A nanobody against a Rieske 2Fe-2S domain-containing protein

Target, from Myxococcota: MTPLASSLGGKCVARVSLAELQEKGMIRVEHPPFDVLVVWTDGEAHAIEDACNHAGASLAEGWLEDKGCVVCPMHGYVFELRTGKLLRPKGLCSDQRTYRAVIEGGEVAVYDDFSLVVK

Starting nanobody (VHH): QVQLVESGGGLVQAGGSLRLSCAASGFTISTGIVHWYRQAPGKEREWVAAITVRYGVTHYADSVKGRFTISRDNAKNTVYLQMNSLKPEDTAVYYCNVRQPGPRGRRLEYWGQGTQVTVSS

Structure prediction before any mutation:
Amino acid sequence: MTPLASSLGGKCVARVSLAELQEKGMIRVEHPPFDVLVVWTDGEAHAIEDACNHAGASLAEGWLEDKGCVVCPMHGYVFELRTGKLLRPKGLCSDQRTYRAVIEGGEVAVYDDFSLVVK
Amino acid sequence: QVQLVESGGGLVQAGGSLRLSCAASGFTISTGIVHWYRQAPGKEREWVAAITVRYGVTHYADSVKGRFTISRDNAKNTVYLQMNSLKPEDTAVYYCNVRQPGPRGRRLEYWGQGTQVTVSS
């Protein structure tokens, strides 16, 4: 059977309290093999791979900038949260992987839509 | 009270050395990025060097590479700039800047008031 995203969405890989997320702004969630950063900014929830693609620093230890961006604390690389795109400096590393973040009741649930059938 | 204080400036002959300190009080520099900037009279502020506090990754402007070394002492909540082989064009007020995460993930930014470095020929 070919791996496909289900009609119900992908595998839930993280859940965080919405209230805690709003208070802290960012929460790193351990999820082997890759940790997930969950972010609240501008009234929206986002989820992005926590390890910066440049050198592996945790984005959770960085900060948010306007227009839905997160800044890596190692070299100041700026990633757009909606797309994972590296905005500054362009072309020096891969874009970050993003995940679907959904507000479900009092939580933000994070789904990996493409991990349904792989180990 | 939150503050960031530079010290260690002074008058030195060309070819000499100085060590600047940037000490934080009222907050901990834990995972931020510390920058040194300098500004000579009548000129724009110029970036000099940076260190990521947790990771120890350093960066230098081309004009100071090989002469300046930035370092940290986490126990003292302090960052240093060792300046060797000083030249008259290094004369400036040197400023420490800290950028780190704050409440709701927003950037906190602190500037010191500066320390004067004068290099005589």

The site takes in target residues Gln22 to Met26, Thr41, Asp42, Ala57, Ala60 to Glu65, and Pro73 to Gly76, a mixture of helix, strand and loop. Residues are numbered sequentially along each chain, without an antibody numbering scheme. Every structure and every verdict on binding here comes from a computed prediction, not a measurement. Each design is compared with the parent sequence, meaning the best one so far, and all changes are in the nanobody. The first parent cannot be placed reliably on the target.

Design 1. What does Y55F+R106G do? Prediction: The pair is disfavored by the calculation. It removes a hydroxyl from CDR2 and a charged side chain from CDR3. Neither version docks convincingly, so contacts offer no explanation, and the parent stays.

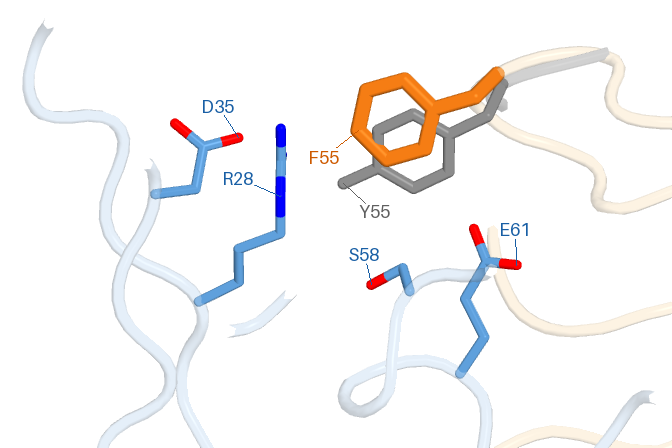
Y55F near target Arg28, Asp35, Ser58 and Glu61, with the old binder overlaid on the new pose; close-ups show old side chains gray, new ones orange and target residues blue. Each close-up shows one of several predicted models, with close polar atoms joined by dashes; a bond that most other predictions lack is treated as absent in the text.

Design 2. How does G105D fare in CDR3? Prediction: The effect is negative, and the change is dropped. A flexible glycine becomes an acid, but the binding mode remains too uncertain to say why that matters.

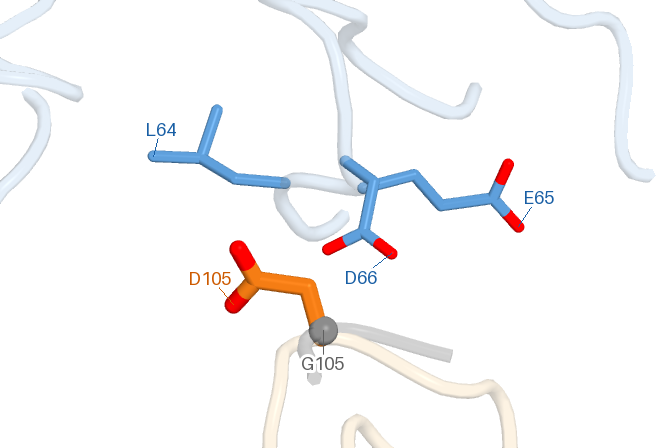
G105D near target Leu64, Glu65 and Asp66, with the old binder overlaid on the new pose.

Design 3. What follows from T52A in CDR2? Prediction: This design is more likely to bind, by the model, and becomes the parent. A credible complex appears, with the nanobody's Ala52 against target Met74. A small nonpolar side chain may fit beside the methionine more easily than a branched, polar threonine.

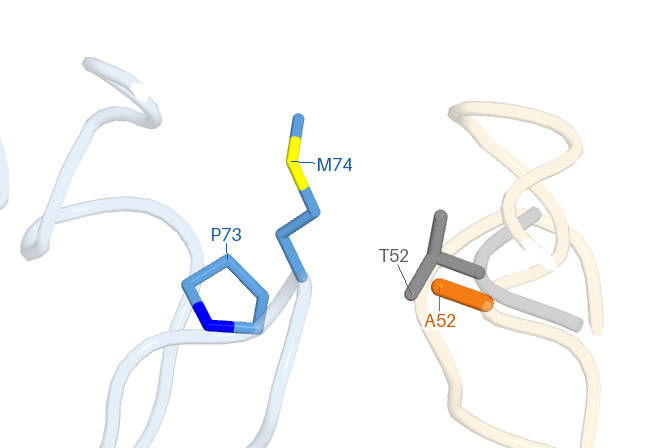
T52A with target Pro73 and Met74.

Design 4. What is the effect of P101K in CDR3? Prediction: The calculation favors it, and it is carried forward. Pro101 only grazes target Glu61, Gly62 and Trp63. Lys101 lies against target Met26 and Gly62 and hydrogen-bonds to the backbone of Ala60. The lysine's reach and ability to donate a hydrogen bond probably account for the gain.

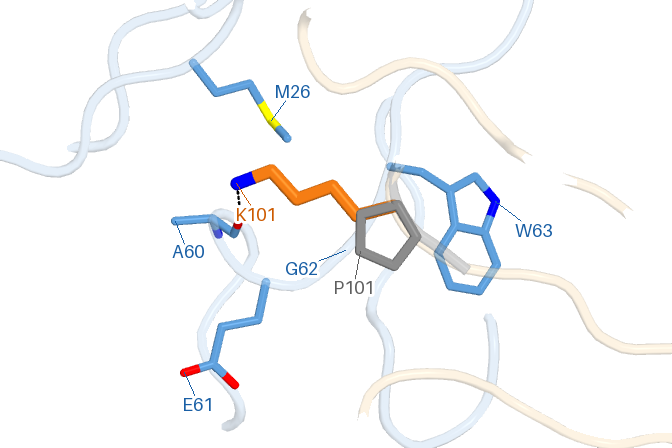
P101K with target Met26 and Ala60 to Trp63.

Design 5. What happens with I33P in CDR1? Prediction: It is predicted to destabilize the complex greatly and is discarded. Ile33 rests against target Trp63 and Pro73, whereas the proline variant has no dependable placement. Proline may both shorten that nonpolar contact and distort the nanobody's backbone.

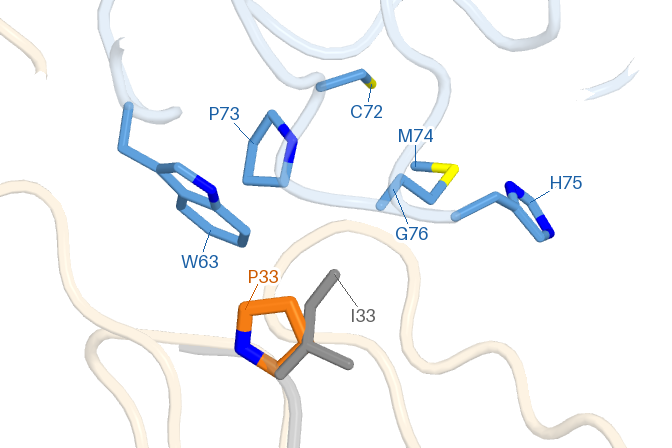
I33P, overlaid on the earlier pose, with target Trp63 and Cys72 to Gly76.

Design 6. How does CDR2 respond to A52I+V57Y? Prediction: The effect is strongly negative, so the parent stands. Its Ala52 and Val57 both meet target Met74, and Val57 also meets His75. With larger side chains the docking becomes uncertain. Crowding is plausible, though either change could be responsible.

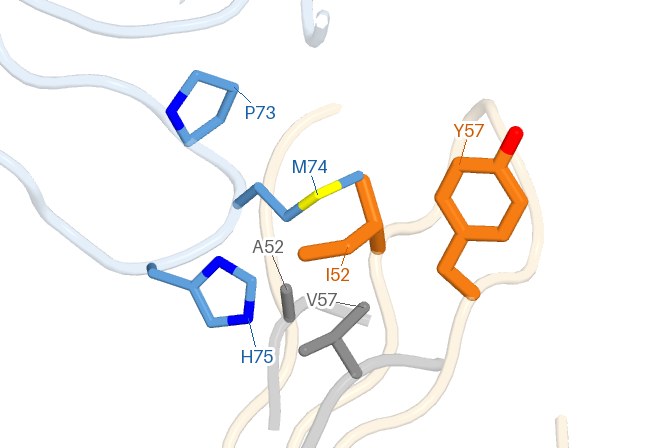
A52I+V57Y with target Pro73, Met74 and His75.

Design 7. What comes of G105P+R107E in CDR3? Prediction: This design is far less likely to bind, by the model, and is set aside. The parent's Gly105 and Arg107 both form backbone hydrogen bonds with target Leu64, and Arg107 also contacts Trp63 and forms a salt bridge with Glu65. No clear binding mode survives. Proline lacks a backbone NH and glutamate would face another acid, so both are suspects.

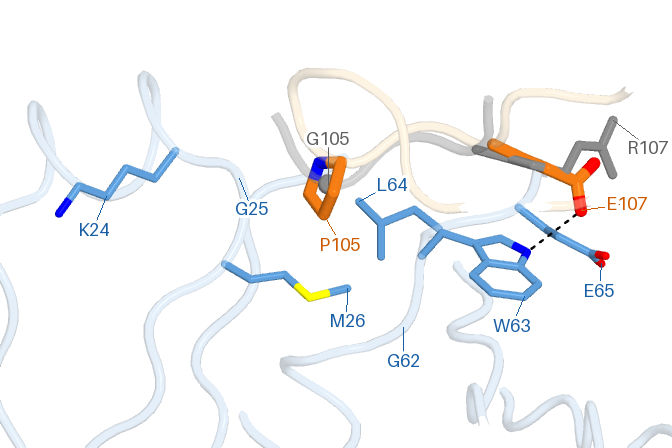
G105P+R107E with target Lys24 to Met26 and Gly62 to Glu65.

Design 8. Where does A52R+R104E+R107E lead? Prediction: The calculation heavily disfavors it, and the parent is kept. The model cannot settle on a complex. Arginine may be too large for Ala52's place beside target Met74, and Glu107 again reverses the charge facing target Glu65. Arg104 only skims the target, but the individual effects cannot be separated.

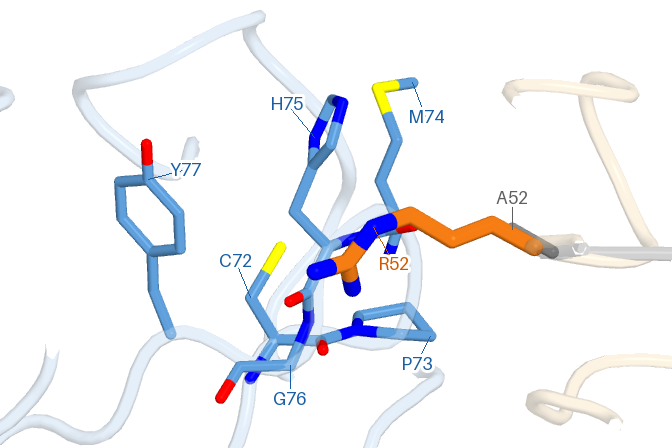
A52R, overlaid on the earlier pose, with target Cys72 to Tyr77.

Design 9. What does R99E+R106Y+R107K do to CDR3? Prediction: The set is predicted to boost binding and gives the new parent. Arg106 makes only glancing contacts, while Tyr106 hydrogen-bonds to target Thr41 and leans on Leu64. Lys107 preserves the arginine's interactions with target Trp63, Leu64 and Glu65. Glu99 still touches Trp63 but brings a negative charge near Glu65, and Lys101 loses touch with target Met26. The gain belongs to the combination, and not every part need help.

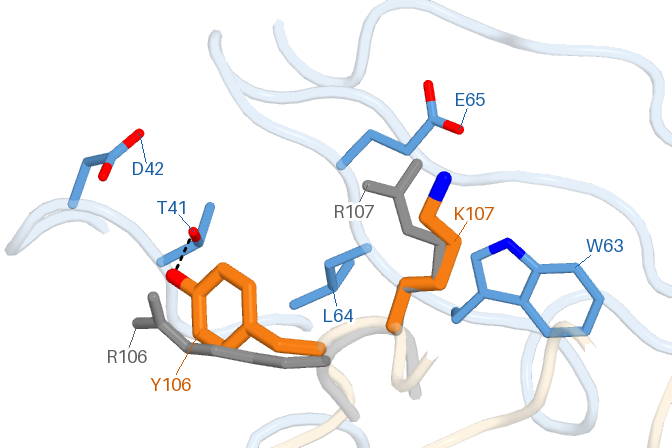
R106Y and R107K with target Thr41, Asp42 and Trp63 to Glu65.

Design 10. How does T31P in CDR1 compare? Prediction: Its effect is negative, and Thr31 stays. The threonine brushes target Trp63, and the proline brushes Glu61 instead. Elsewhere, the nanobody's Lys107 loses its salt bridge with target Glu65, suggesting that a stiffer CDR1 shifts the wider fit.

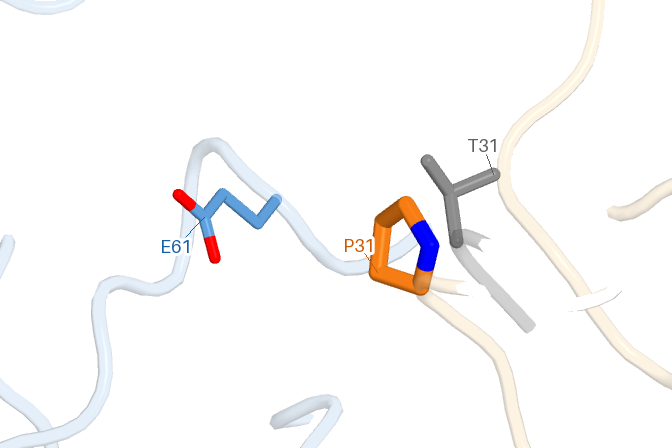
T31P with target Glu61.

Design 11. What is the result of G105R? Prediction: It is disfavored by the calculation and not adopted. Arg105 keeps glycine's backbone bond to target Leu64, adds contact with Met26 and Leu64, and hydrogen-bonds to the backbones of Ala60 and Gly62. Meanwhile the nanobody's Lys101 gives up Ala60 and Gly62 for Trp63 and a salt bridge with Glu61. The two long side chains may compete for one spot, so added contacts need not mean a better design.

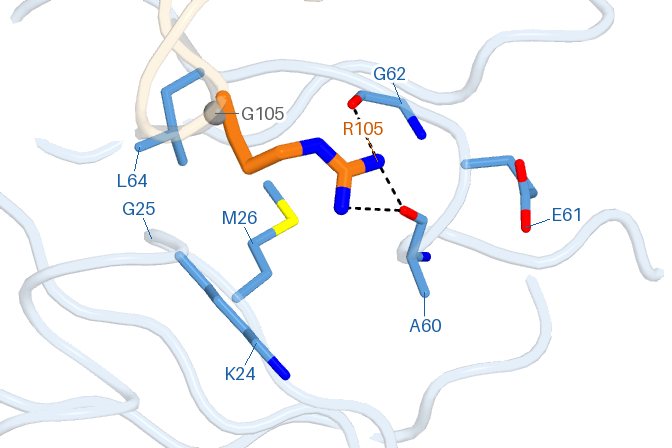
G105R with target Lys24 to Met26, Ala60 to Gly62, and Leu64.

Design 12. What about Y106K? Prediction: The effect is about neutral, and the parent is retained. Lysine loses the tyrosine's hydrogen bond to target Thr41 and sits only loosely by Leu64, while the nanobody's Lys101 regains target Met26. Tyrosine's interactions therefore look replaceable.

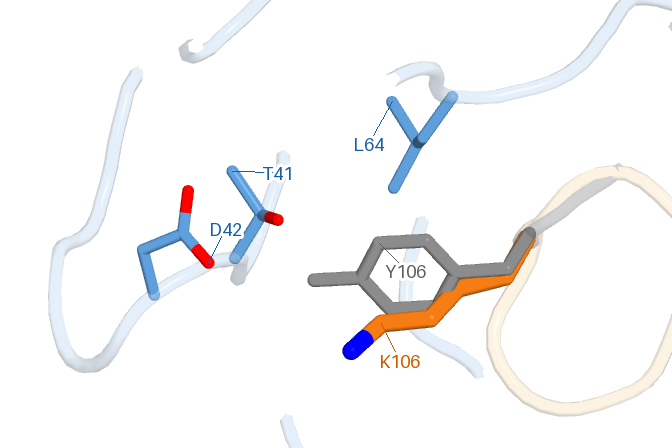
Y106K with target Thr41, Asp42 and Leu64.

Design 13. How does Y55P+H59Y+R104N turn out? Prediction: It is predicted to diminish binding sharply and is dropped. In the parent's CDR2, Tyr55 covers target Ala57, Pro73 and Met74, while His59 touches His75 and hydrogen-bonds to the Met74 backbone. The variant has no trustworthy position. Disturbing these contacts seems a likelier cause than replacing the peripheral Arg104, though no change is isolated.

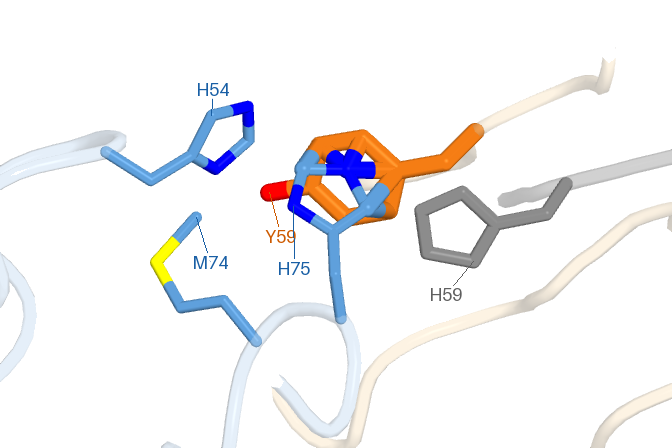
H59Y with target His54, Met74 and His75.

Design 14. What happens with I33Y+R104Y+Y106M? Prediction: Binding is much less likely, by the model, and the parent remains. The docking is again unresolved. Since position 106 tolerates lysine, suspicion falls more on the new rings, particularly the one replacing Ile33 against target Trp63 and Pro73, but this is only an inference.

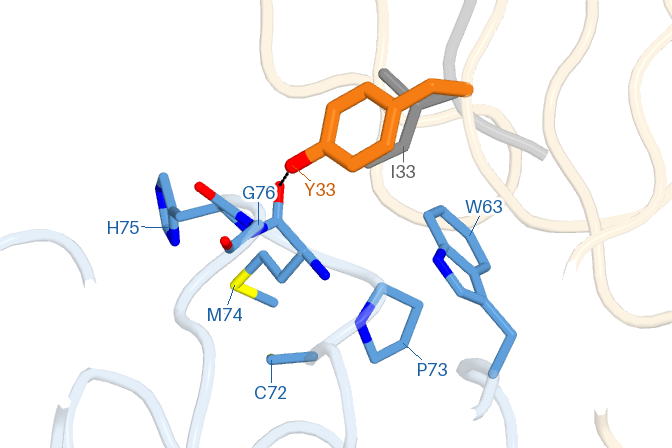
I33Y with target Trp63 and Cys72 to Gly76.

Design 15. What does Y55M do in CDR2? Prediction: It is predicted to destabilize the complex, so Tyr55 stays. The ring spans target Ala57, Pro73 and Met74, whereas methionine makes just a faint contact with Met74. The nanobody's Ile33 also leaves target Trp63, and its Val57 leaves His75. A broad, rigid side chain apparently helps seat the neighboring residues.

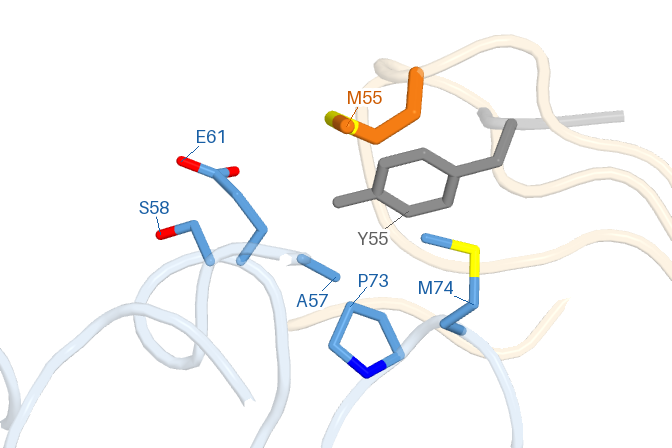
Y55M with target Ala57, Ser58, Glu61, Pro73 and Met74.

Design 16. How does E99R+K101P+K107R, which restores starting residues, fare? Prediction: The calculation disfavors it, and it is not kept. Arg99 removes the like-charge pairing with target Glu65, and Arg107 interacts as the lysine does. Pro101 touches target Gly62 and Trp63 but lacks the hydrogen bond to Ala60. That loss is the likeliest cause, consistent with design 4.

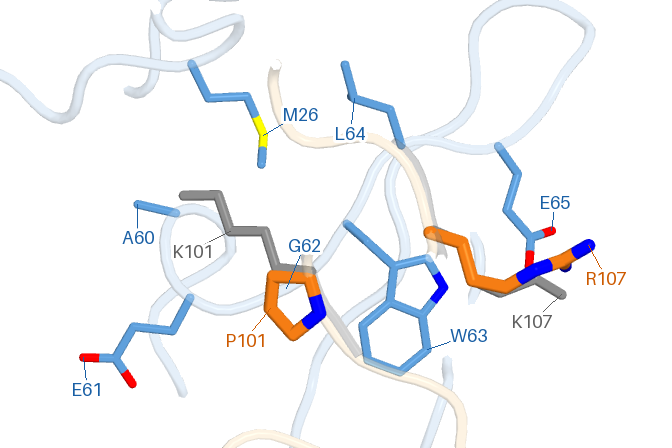
K101P and K107R with target Met26 and Ala60 to Glu65.

Design 17. What follows from A52T+Q100T+K107A? Prediction: The effect is severely negative, leaving the parent in place. The variant cannot be positioned with confidence. It reverses design 3 beside target Met74 and removes the side chain that reaches target Trp63 and Glu65, and either could hurt. The nanobody's Gln100 has only marginal contact with Trp63 to lose.

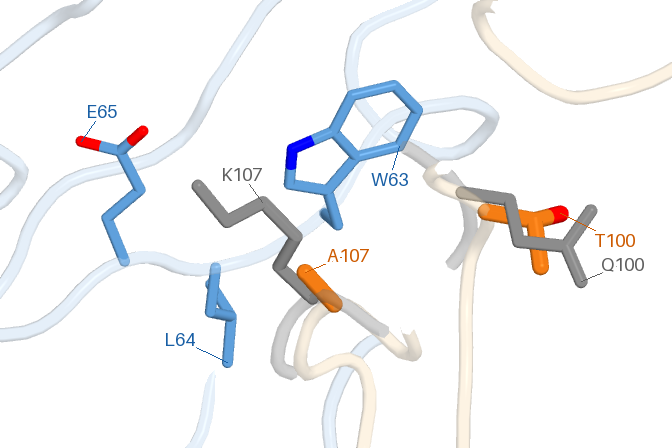
Q100T and K107A with target Trp63, Leu64 and Glu65.

Design 18. What is the effect of I33R+G105A? Prediction: The pair is predicted to stabilize the complex and becomes the parent. Arg33 keeps isoleucine's contacts with target Trp63 and Pro73, extends to His75 and Gly76, and hydrogen-bonds to the Met74 backbone. Ala105 retains its backbone bond to target Leu64, adds another to Lys24, and nestles against Gly25, Met26 and Leu64. The nanobody's Lys101 trades target Gly62 for Met26 but keeps its bond to Ala60. Both changes look useful, though neither is tested alone.

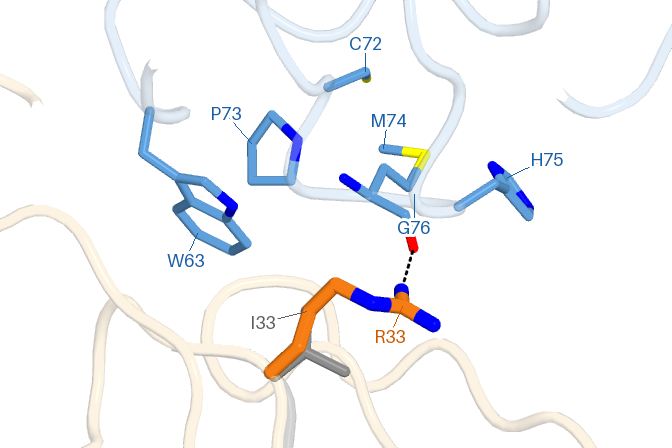
I33R with target Trp63 and Cys72 to Gly76.

Design 19. Where does R33H+Y106F lead? Prediction: It is strongly disfavored by the calculation, and the parent holds. His33 keeps target Trp63 and hydrogen-bonds to the Pro73 backbone, but no longer reaches Met74, His75 or Gly76. Phe106 stays against target Leu64 without the hydroxyl that bonds to Thr41, and Lys107 loses its salt bridge with Glu65. Given design 12, the shorter side chain at 33 is the more probable cause.

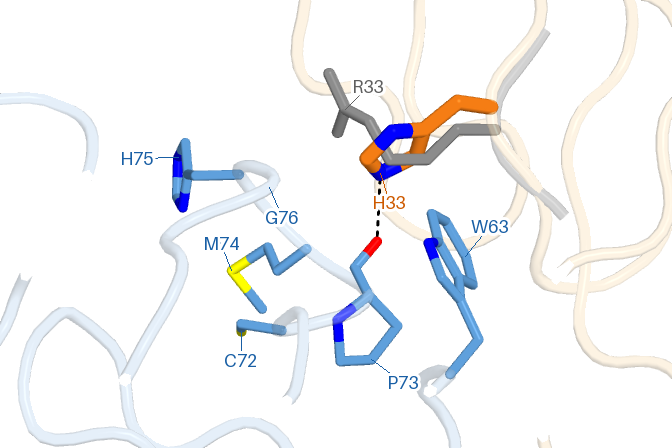
R33H with target Trp63 and Cys72 to Gly76.

The best sequence overall is design 18, carrying I33R+T52A+R99E+P101K+G105A+R106Y+R107K. By the model it is far more likely to bind than the starting nanobody, although confidence in its interface is only moderate.

Final nanobody: QVQLVESGGGLVQAGGSLRLSCAASGFTISTGRVHWYRQAPGKEREWVAAIAVRYGVTHYADSVKGRFTISRDNAKNTVYLQMNSLKPEDTAVYYCNVEQKGPRAYKLEYWGQGTQVTVSS

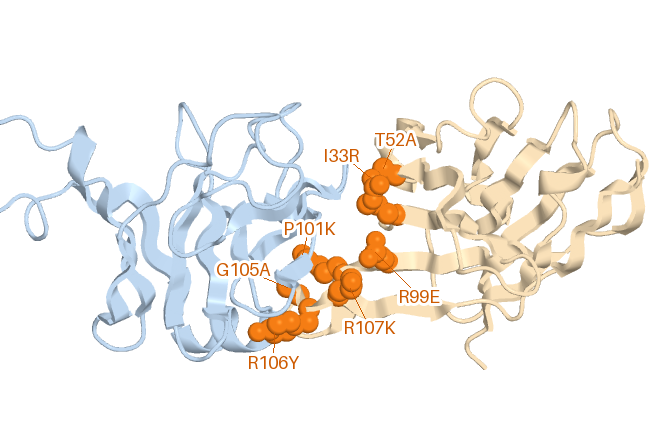
The whole final complex, with the target pale blue, the binder pale orange and side chains that differ from the start as orange spheres.

Around the target's Pro73 to Gly76 loop, the predictions favor a small residue at nanobody position 52, a broad ring such as tyrosine at 55, and a side chain at 33 that spans target Trp63 and Pro73. Arginine there also reaches the loop's backbone, though its evidence comes from paired changes. The nanobody's Val57 and His59 complete this patch, and Arg54, never varied, forms a salt bridge with target Glu61.

In CDR3, the predictions favor lysine at 101 to reach the backbone of target Ala60, a small residue at 105, and lysine or arginine at 107 facing target Glu65. Positions 105 and 107 both hydrogen-bond to target Leu64 through their backbones. Position 106 accepts tyrosine or lysine, and Glu99 has no demonstrated benefit of its own.

The predictions argue against proline at 31, 33 or 101, methionine at 55, and aspartate or arginine at 105. With less certainty, because they appear only alongside other changes, they also discourage bulk at 52, aromatic rings at 33, proline at 105 and loss of the positive charge at 107.